# Reading a Nanobody Interface, One Mutation at a Time

The target is a hydrolase from the bacterium *Pseudorhizobium*; the sequence shown may be one domain of it. The binder is a nanobody, a single antibody domain that makes most of its contacts through three loops, CDR1 to CDR3. Both chains are numbered sequentially from their first residue.

Target: MIYFTSDTHFGDARVLRIDRRPFANMVEHDAALIKTWNDTIGPDDEVWHLGDVMSSRSTEDAELLLSRLNGRKHLVIGNNDPVPVTQAAAWASVQHYAEIRLGDQLLVLCHYAFRTWNQMSKKSVNLHGHSHGRLKPVPRQFDVGVDARQLRPVTLEELTQP

Starting design: QVQLQESGGGLVQPGGSLRLSCAASGSTSNIIVMGWYRQDPGKGRELVALIIGEKFKRYAGSVKGRFTISRDNAKNTVYLEMSSLKPEDTAVYYCNAESYGLYGRHEDFWGQGTQVTVSS

Co-folded model of the target and the binder:
């Protein structure tokens, strides 16, 4: 199964104020996101994280965090992902932009929402983060950030259901 | 080490209520996640409810609206209030506690289990 998520911001206390995530402190926040990730994503599953992973700037911290999280992990780099985090060996791939296919469906992946995107006229789907659930939706464009998705990773099927 | 002591199980009629308690003792300062799991014979344990801190709660779909988890951090005790009990809720209920470390070790602790039987 392939999942999508974004803007987890592990260890980033700003999200409690700015995004009003429902936790008393960062210890509870991080525990909830790890628990929810692992309850959703199994060890043989695949996940695309569309950026803004964590507040630490340490490769070692990134390796330790990623070792706690189930699944084969791909990173699409966000504006708050420093080079040391992107260098963690636990990432199966790291890029600023990706296009993937699920069956006949082309997915265009970037941390940012595009105004237009590759094969938009051929009904391709744009998945993004960054906006923390605050961007007005447009057809075939989905914010996969945790603030938009009940603090959990989602499948394409879940995003496209009415 | 963390030790978990469950209480409150028993026999109840369908539609009845029970309250389970689980007291944690020992090195409890790192215990952030607590919860209740249940197990039928020959099957794995399934999540019933969990609580992180005192406010963040999650429930299995089969118990949502009927069960309530709560936690008293001063007493290191987690509770499961069970109402509108059904025969399919019959199981051994286990308390679980998890130590938390974003970049460190994760440890699970389990109680001995308490039997809940819902039968007329």
């Amino acid at each position: 199964m392939i999942y999508f998520t974004s803007d987890t911001h592990f260890g980033d206390a700003r999200v409690l104020r700015i995004d009003r995530r429902p936790f008393a402190n960062m210890v509870e926040h991080d525990a909830a996101l790890i628990k929810t990730w692992n309850d959703t994503i199994g060890p043989d599953d695949e996940v695309w994280h569309l950026g803004d992973v964590m507040s630490s700037r340490s490769t070692e911290d990134a390796e330790l965090l990623l070792s706690r999280l189930n699944g084969r992990k791909h990173l699409v780099i966000g504006n708050n992902d420093p080079v040391p985090v992107t260098q963690a060996a636990a990432w199966a791939s790291v890029q600023h932009y990706a296009e993937i296919r699920l069956g006949d469906q082309l997915l265009v992946l970037c941390h940012y929402a595009f105004r237009t995107w590759n094969q938009m006229s051929k009904k391709s789907v744009n998945l993004h983060g960054h906006s923390h659930g605050r961007l007005k939706p447009v057809p075939r464009q989905f914010d996969v950030g945790v603030d938009a998705r009940q603090l959990r990773p989602v499948t394409l099927e879940e995003l496209t259901q009415p | 080490q963390v030790q978990l002591q469950e209480s409150g199980g028993g026999l109840v009629q369908p539609g009845g209520s029970l309250r389970l308690s689980c007291a944690a003792s020992g090195s409890t300062s790192n215990i952030i996640v607590m919860g209740w799991y249940r197990q039928d014979p020959g099957k794995g344990r399934e999540l019933v409810a969990l609580i992180i801190g005192e406010k963040f709660k999650r429930y299995a779909g089969s118990v949502k609206g009927r069960f309530t988890i709560s936690r008293d951090n001063a007493k290191n005790t987690v509770y499961l209030e069970m109402s509108s009990l059904k025969p399919e809720d019959t199981a051994v209920y286990y308390c679980n506690a998890e130590s938390y470390g974003l970049y460190g070790r994760h440890e699970d602790f389990w109680g001995q289990g308490t039997q809940v039987t819902v039968s007329s």

The site centers on a target helix running from Val27 to Asp39, flanked by a second helical stretch (Asp61 to Arg68) and loops around Phe10, Phe23 and Met54. It mixes greasy patches (Val27, Ala31, Ala32, Ile34, Leu64) with charges (Glu28, Lys35, Asp39, Arg68).

Every structure and effect below comes from a structure prediction model, not an experiment, and real binding may differ. Each design changes the parent, the best-ranked design so far.

## R58L

Arg58, in CDR2 of the starting design, forms a salt bridge with the target's Asp39. Can a greasy leucine do its job?

The design ranks worse, so Arg58 stays. The model finds no dependable placement for Leu58, so new contacts can't be read. Losing the charge pairing with Asp39 is a likely reason.

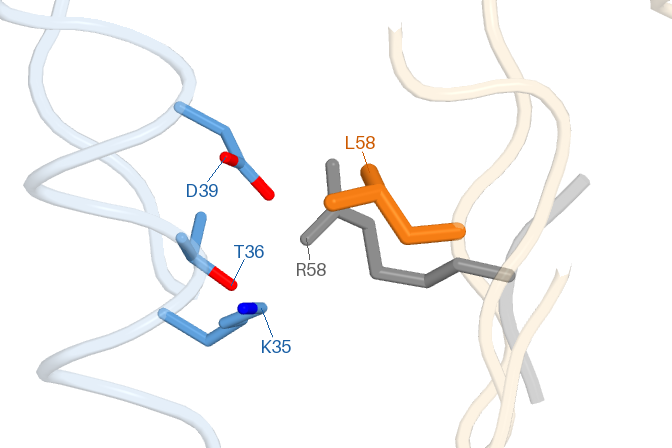
Close-up of R58L near the target's Lys35, Thr36 and Asp39, with the old side chain gray, the new one orange and the target's residues blue. These views use one predicted model apiece and draw its polar contacts as dashes; the text goes by what most predictions agree on, which may be fewer bonds.

## Y103K

Tyr103, in CDR3, rests against the target's Met54, Asp61 and Leu64. What if its aromatic ring becomes a long, charged chain?

Y103K is predicted to diminish binding, and the parent is unchanged. Lys103 has no reliable position. Lysine could pair with Asp61, but it probably suits Met54 and Leu64 poorly.

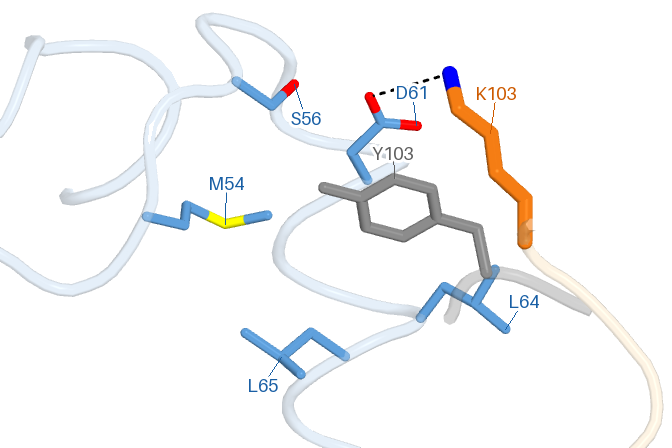
Close-up of Y103K beside the target's Met54, Ser56, Asp61, Leu64 and Leu65.

## I32Q

Ile32, in CDR1, sits against the target's Val27, Glu28 and Ala31. Does this spot need a greasy side chain, or will polar glutamine serve?

The two designs rank about level, and the parent keeps Ile32. Gln32 still touches Val27 and Ala31 but leaves Glu28. Elsewhere, Tyr100 reaches the target's Lys35, and the backbone of Tyr103 hydrogen-bonds to Arg68. These gains may offset the poorer match of a polar chain to Val27.

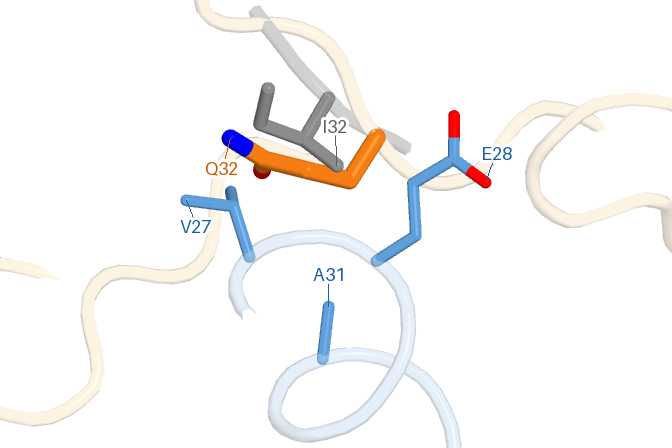
Close-up of I32Q with the target's Val27, Glu28 and Ala31.

## F56R

Phe56, in CDR2, presses its ring against the target's Phe23 and Ala32. Could arginine, long but charged, replace it?

It underperforms the parent in silico, so Phe56 remains. Arg56 is not placed with any certainty. A charge facing such an apolar patch is the probable problem.

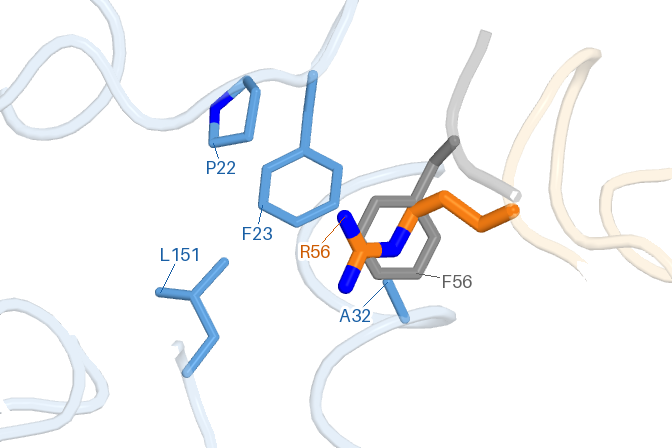
Close-up of F56R near the target's Pro22, Phe23, Ala32 and Leu151.

## I52V

Ile52, in CDR2, contacts the target's Glu28, Ala31 and Ala32. What does trimming it to valine do?

This design outperforms the parent in silico, and Val52 is carried forward. Val52 keeps Glu28 and Ala32 but lets go of Ala31, which Val33 now meets along with Lys35. Tyr37 gains a hydrogen bond to Asp39, while Arg58 loses its salt bridge there. Perhaps the smaller side chain, still apolar, lets its neighbors settle closer.

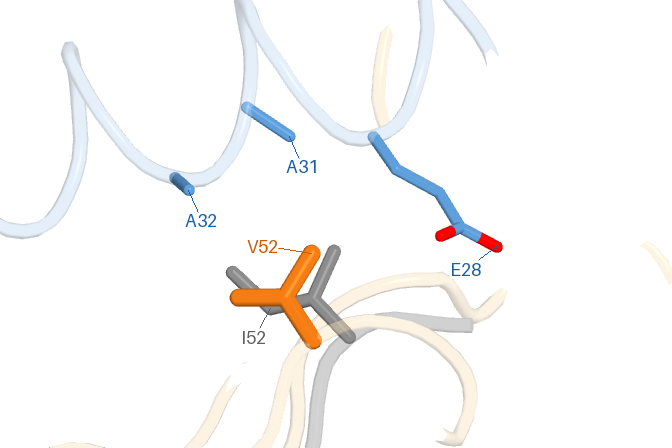
Close-up of I52V with the target's Glu28, Ala31 and Ala32.

## L102I

In the new parent, Leu102 of CDR3 lies against the target's Asp30. Does it matter if the same greasy atoms are branched differently?

L102I ranks worse, and Leu102 stays. Yet Ile102 touches more of the target, adding Phe10 and Leu65 to Asp30. Meanwhile Tyr37 leaves Asp39 and Arg58 leaves Arg152. The contacts give no clear explanation.

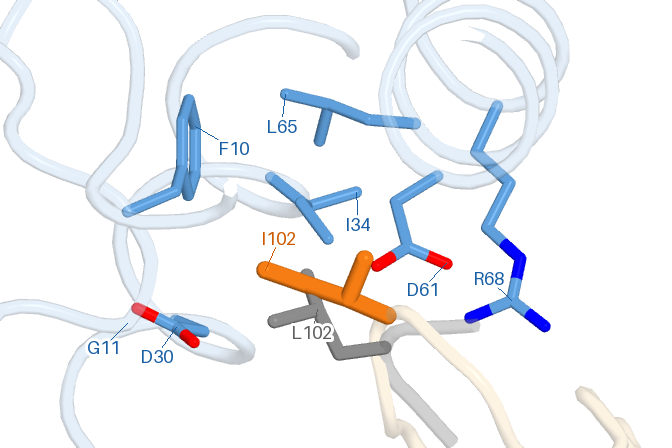
Close-up of L102I near the target's Phe10, Gly11, Asp30, Ile34, Asp61, Leu65 and Arg68.

## F56K + Y100R + Y103R

Phe56 now covers the target's Pro22, Phe23, Ala32 and Leu151; Tyr100 leans on Val27; Tyr103 still meets Met54, Asp61 and Leu64. Can basic side chains replace all these rings?

Together they are predicted to diminish binding, and none is kept. The binder takes up a different position. Arg100 lies on the target's Arg68 and hydrogen-bonds to Asn70 and to the backbone of Ser67 and Arg68, but Lys56 only grazes Glu63, Leu64 and Ser67, and Arg103 only Pro43. The lost aromatic contacts may outweigh the new hydrogen bonds, though the mutations can't be judged separately.

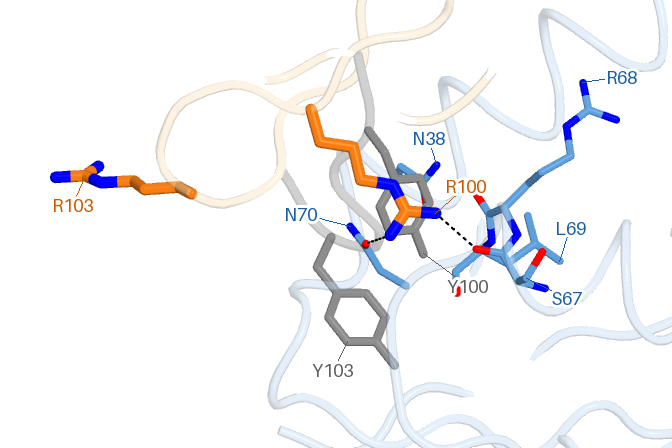
Close-up of Y100R and Y103R near the target's Asn38, Ser67, Arg68, Leu69 and Asn70, with the old binder laid onto the new pose.

## F56P + N96T + L102G

Phe56 covers the same greasy patch, Asn96 hydrogen-bonds to the target's Lys35, and Leu102 touches Asp30. What if all three side chains are replaced with smaller ones?

The design ranks far worse, leaving the parent as it was. None of the new residues has a trustworthy position. Losing apolar surface at 56 and 102 could contribute, but the blame can't be divided.

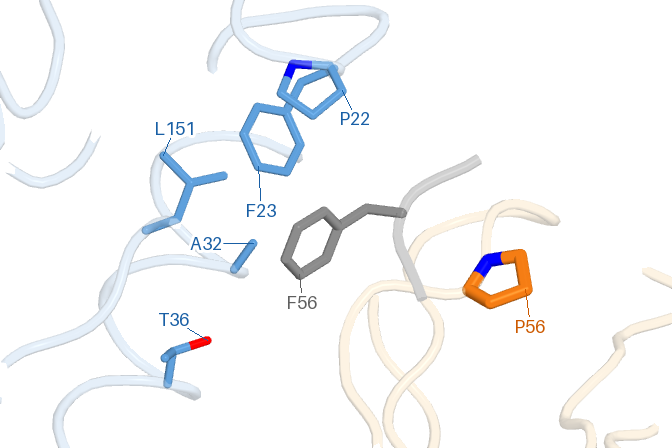
Close-up of F56P near the target's Pro22, Phe23, Ala32, Thr36 and Leu151, with the variant laid onto the earlier design's pose.

## I32V + R58L + Y103F

Ile32 touches the target's Val27 and Glu28. Arg58, no longer paired with Asp39, lies by Thr36 and Arg152, a like charge. Tyr103 contacts Met54, Asp61 and Leu64. Is this a better setting for three apolar replacements?

It is: the trio is predicted to boost binding, and all three mutations join the parent. Val32 keeps both contacts, Leu58 settles against Lys35 and Asp39, and Phe103 lightly meets Asp61 and Leu64. Val33 loses Ala31, and Tyr37 its hydrogen bonds to Lys35 and Asp39. Relief from the Arg58–Arg152 repulsion may help, but no single mutation can claim the gain.

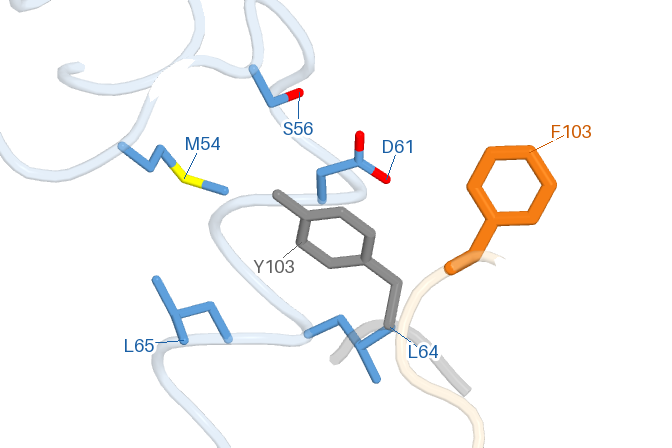
Close-up of Y103F beside the target's Met54, Ser56, Asp61, Leu64 and Leu65.

## F56L + F103L + G104P

Phe56 rests on the target's Phe23 and Ala32, Phe103 lightly touches Asp61 and Leu64, and the backbone of Gly104 hydrogen-bonds to Arg68. Will leucines do in place of the rings, with a proline alongside?

The design ranks far worse, and the parent stands. No new residue is placed reliably. Rigid proline may disturb the backbone that meets Arg68, but the lost rings could matter too.

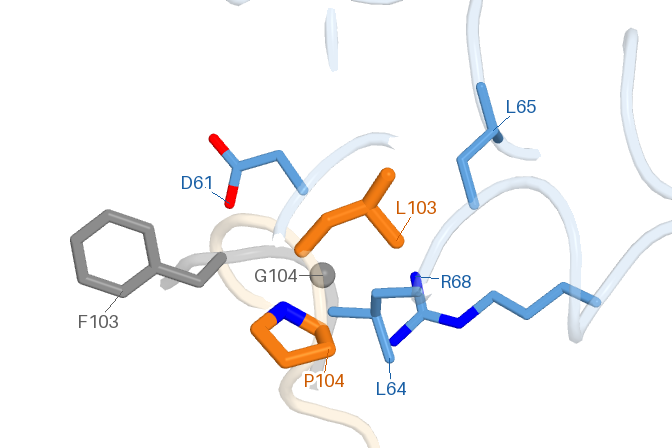
Close-up of F103L and G104P near the target's Asp61, Leu64, Leu65 and Arg68, with the variant laid onto the earlier design's pose.

## Y100N

Tyr100 touches the target's Val27 and Ala31. Could a small polar asparagine find something better?

Y100N underperforms in silico, so Tyr100 stays. Asn100 keeps Ala31 and gains a hydrogen bond to Arg68 but loses Val27. Leu102 also meets Asp30, and Phe103 keeps Leu64. The lost aromatic surface probably costs more than these gains return.

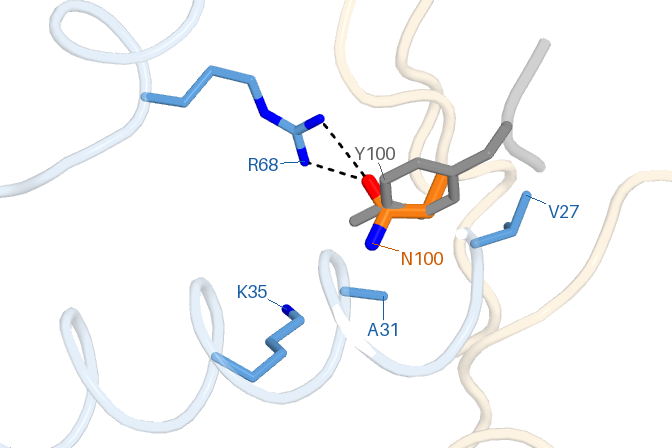
Close-up of Y100N with the target's Val27, Ala31, Lys35 and Arg68.

## L50K

Leu50, in CDR2, lies against the target's Lys35. What happens when lysine faces lysine?

Binding is predicted to diminish greatly, and Leu50 is retained. Lys50 has no dependable position. Repulsion between two positive charges is the likely cause.

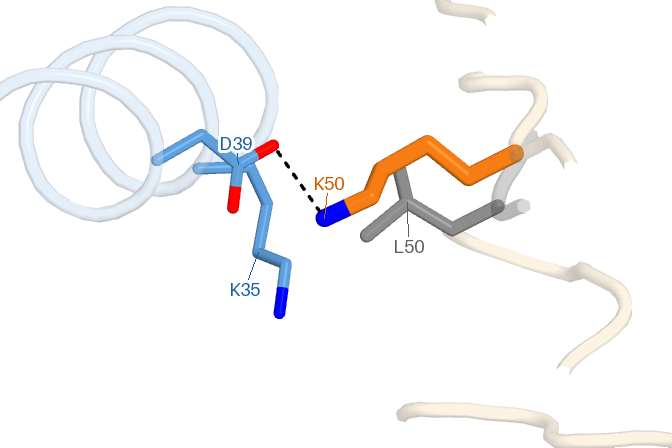
Close-up of L50K beside the target's Lys35 and Asp39.

## G53V + L58H + Y100I

Gly53 just reaches the target's Glu28, Leu58 touches Lys35 and Asp39, and Tyr100 covers Val27 and Ala31. Can this region take a bulkier residue 53, a polar ring at 58 and an aliphatic chain at 100?

The combination ranks far worse and is dropped. The model commits to no position for any of the three. Ile100 is greasy but lacks an aromatic ring, which may matter; the mutations' effects remain entangled.

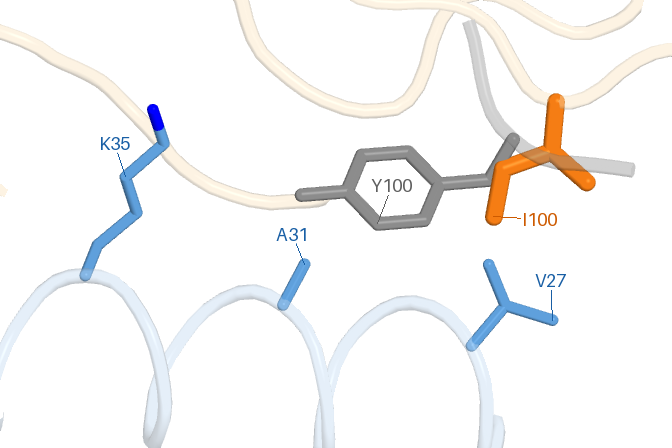
Close-up of Y100I near the target's Val27, Ala31 and Lys35, with the variant laid onto the earlier design's pose.

## L58Y

Leu58 sits against the target's Lys35 and Asp39. Would a larger ring with a hydroxyl group hold them better?

On its own, L58Y ranks far worse, and Leu58 stays. Tyr58 leaves both residues and only skims Arg152. Tyr37 regains a hydrogen bond to Lys35, Glu98 touches Lys35 and Leu47 meets Asp39, while Tyr100 loses Val27. Tyrosine's bulk may fit poorly here.

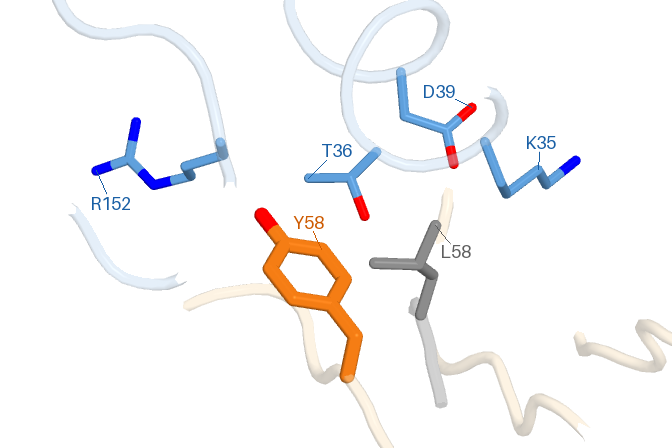
Close-up of L58Y with the target's Lys35, Thr36, Asp39 and Arg152.

## F56G

Phe56 still covers the target's Phe23 and Ala32. How much depends on that side chain?

A great deal, by this prediction: the design ranks far worse, and Phe56 remains. Gly56 isn't confidently located. With no side chain, glycine cannot fill the greasy patch, the simplest explanation.

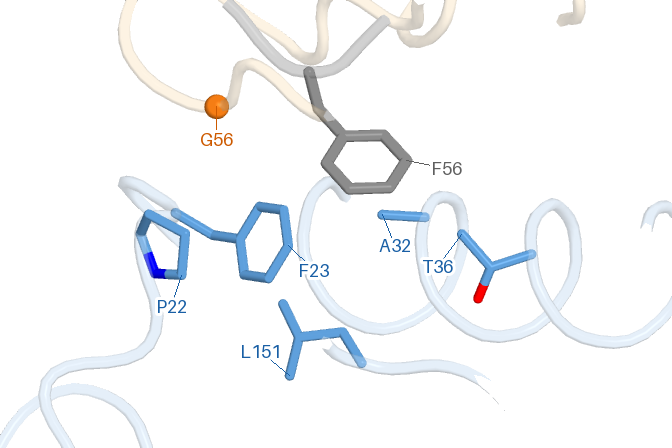
Close-up of F56G near the target's Pro22, Phe23, Ala32, Thr36 and Leu151.

## Y100W

Tyr100 contacts the target's Val27 and Ala31. What does an even larger aromatic side chain do?

Y100W is predicted to boost binding, and Trp100 enters the parent. It keeps Ala31 and trades Val27 for Ile34. Tryptophan's broad, mostly apolar surface probably suits this greasy stretch of helix.

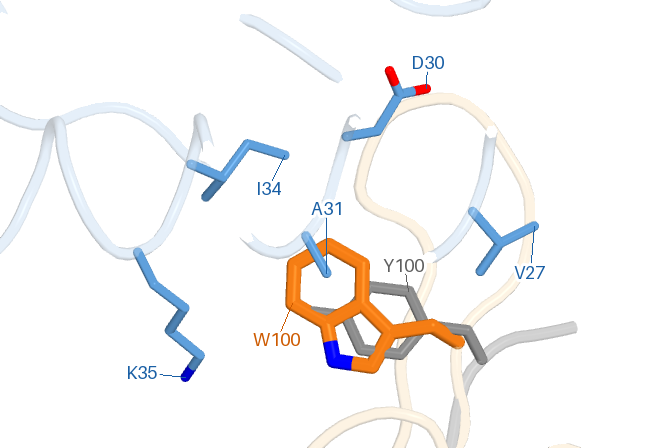
Close-up of Y100W with the target's Val27, Asp30, Ala31, Ile34 and Lys35.

## L50D + V52F + L58W

Leu50 touches the target's Lys35, Val52 meets Glu28 and Ala32, and Leu58 lies by Lys35 and Asp39. Can CDR2 be rebuilt with an acid and two large rings?

This design ranks far worse, and the parent is kept. The binder shifts: Phe52 reaches Ala31 and Lys35, but Asp50 and Trp58 hold no steady contact. Val32 swaps Val27 and Glu28 for Ala31, Val33 loses Lys35, Phe56 gains it, and Leu102 finds Met26. Added bulk may force the shift, though the mutations aren't separated.

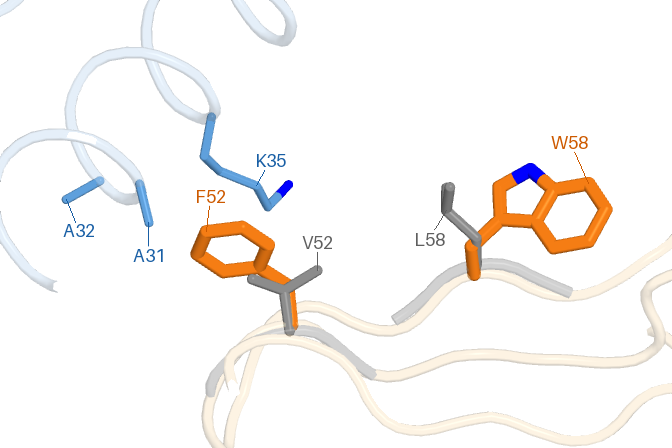
Close-up of V52F and L58W near the target's Ala31, Ala32 and Lys35, with the old binder laid onto the new pose.

## The final design

The best design is the Y100W parent, carrying I32V + I52V + R58L + Y100W + Y103F. It ranks far better than the starting design, with a confidently predicted interface.

Final design: QVQLQESGGGLVQPGGSLRLSCAASGSTSNIVVMGWYRQDPGKGRELVALIVGEKFKLYAGSVKGRFTISRDNAKNTVYLEMSSLKPEDTAVYYCNAESWGLFGRHEDFWGQGTQVTVSS

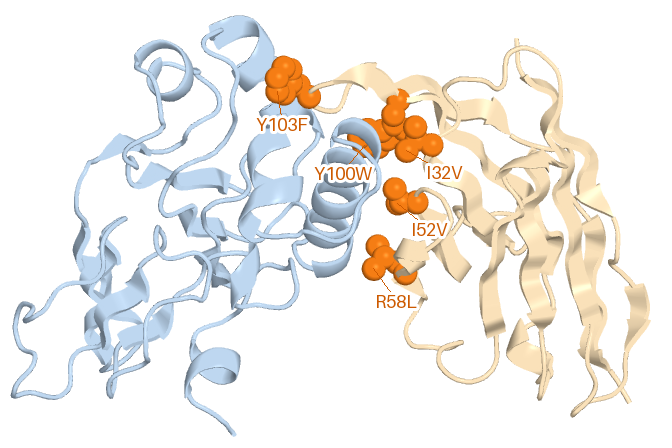
The whole final complex, with the target pale blue, the binder pale orange and the side chains that differ from the start as orange spheres.

## What this target wants from a binder

The predictions favor an apolar surface along the target's Val27–Asp39 helix. Position 56 needs phenylalanine against Phe23 and Ala32: glycine alone fares far worse, arginine worse, and every combination that replaces it also loses. Position 100 favors a large aromatic, with tryptophan ahead of tyrosine and asparagine behind.

At 50, leucine suits Lys35; avoid a second lysine there, and treat aspartate as doubtful, since it was tried only in company. Valine works at 52. Position 32 is more forgiving, tolerating glutamine and accepting valine within a winning combination.

Position 58 depends on context. Leucine loses where arginine pairs with Asp39, but belongs to a winning trio once that pairing is gone. Tyrosine then does badly.

In CDR3, an aromatic at 103 appears to suit Met54, Asp61 and Leu64, while lysine does not. Leucine is preferred to isoleucine at 102, for reasons the contacts don't reveal. Keeping Gly104, whose backbone hydrogen-bonds to Arg68, is prudent, though proline there was never tested alone.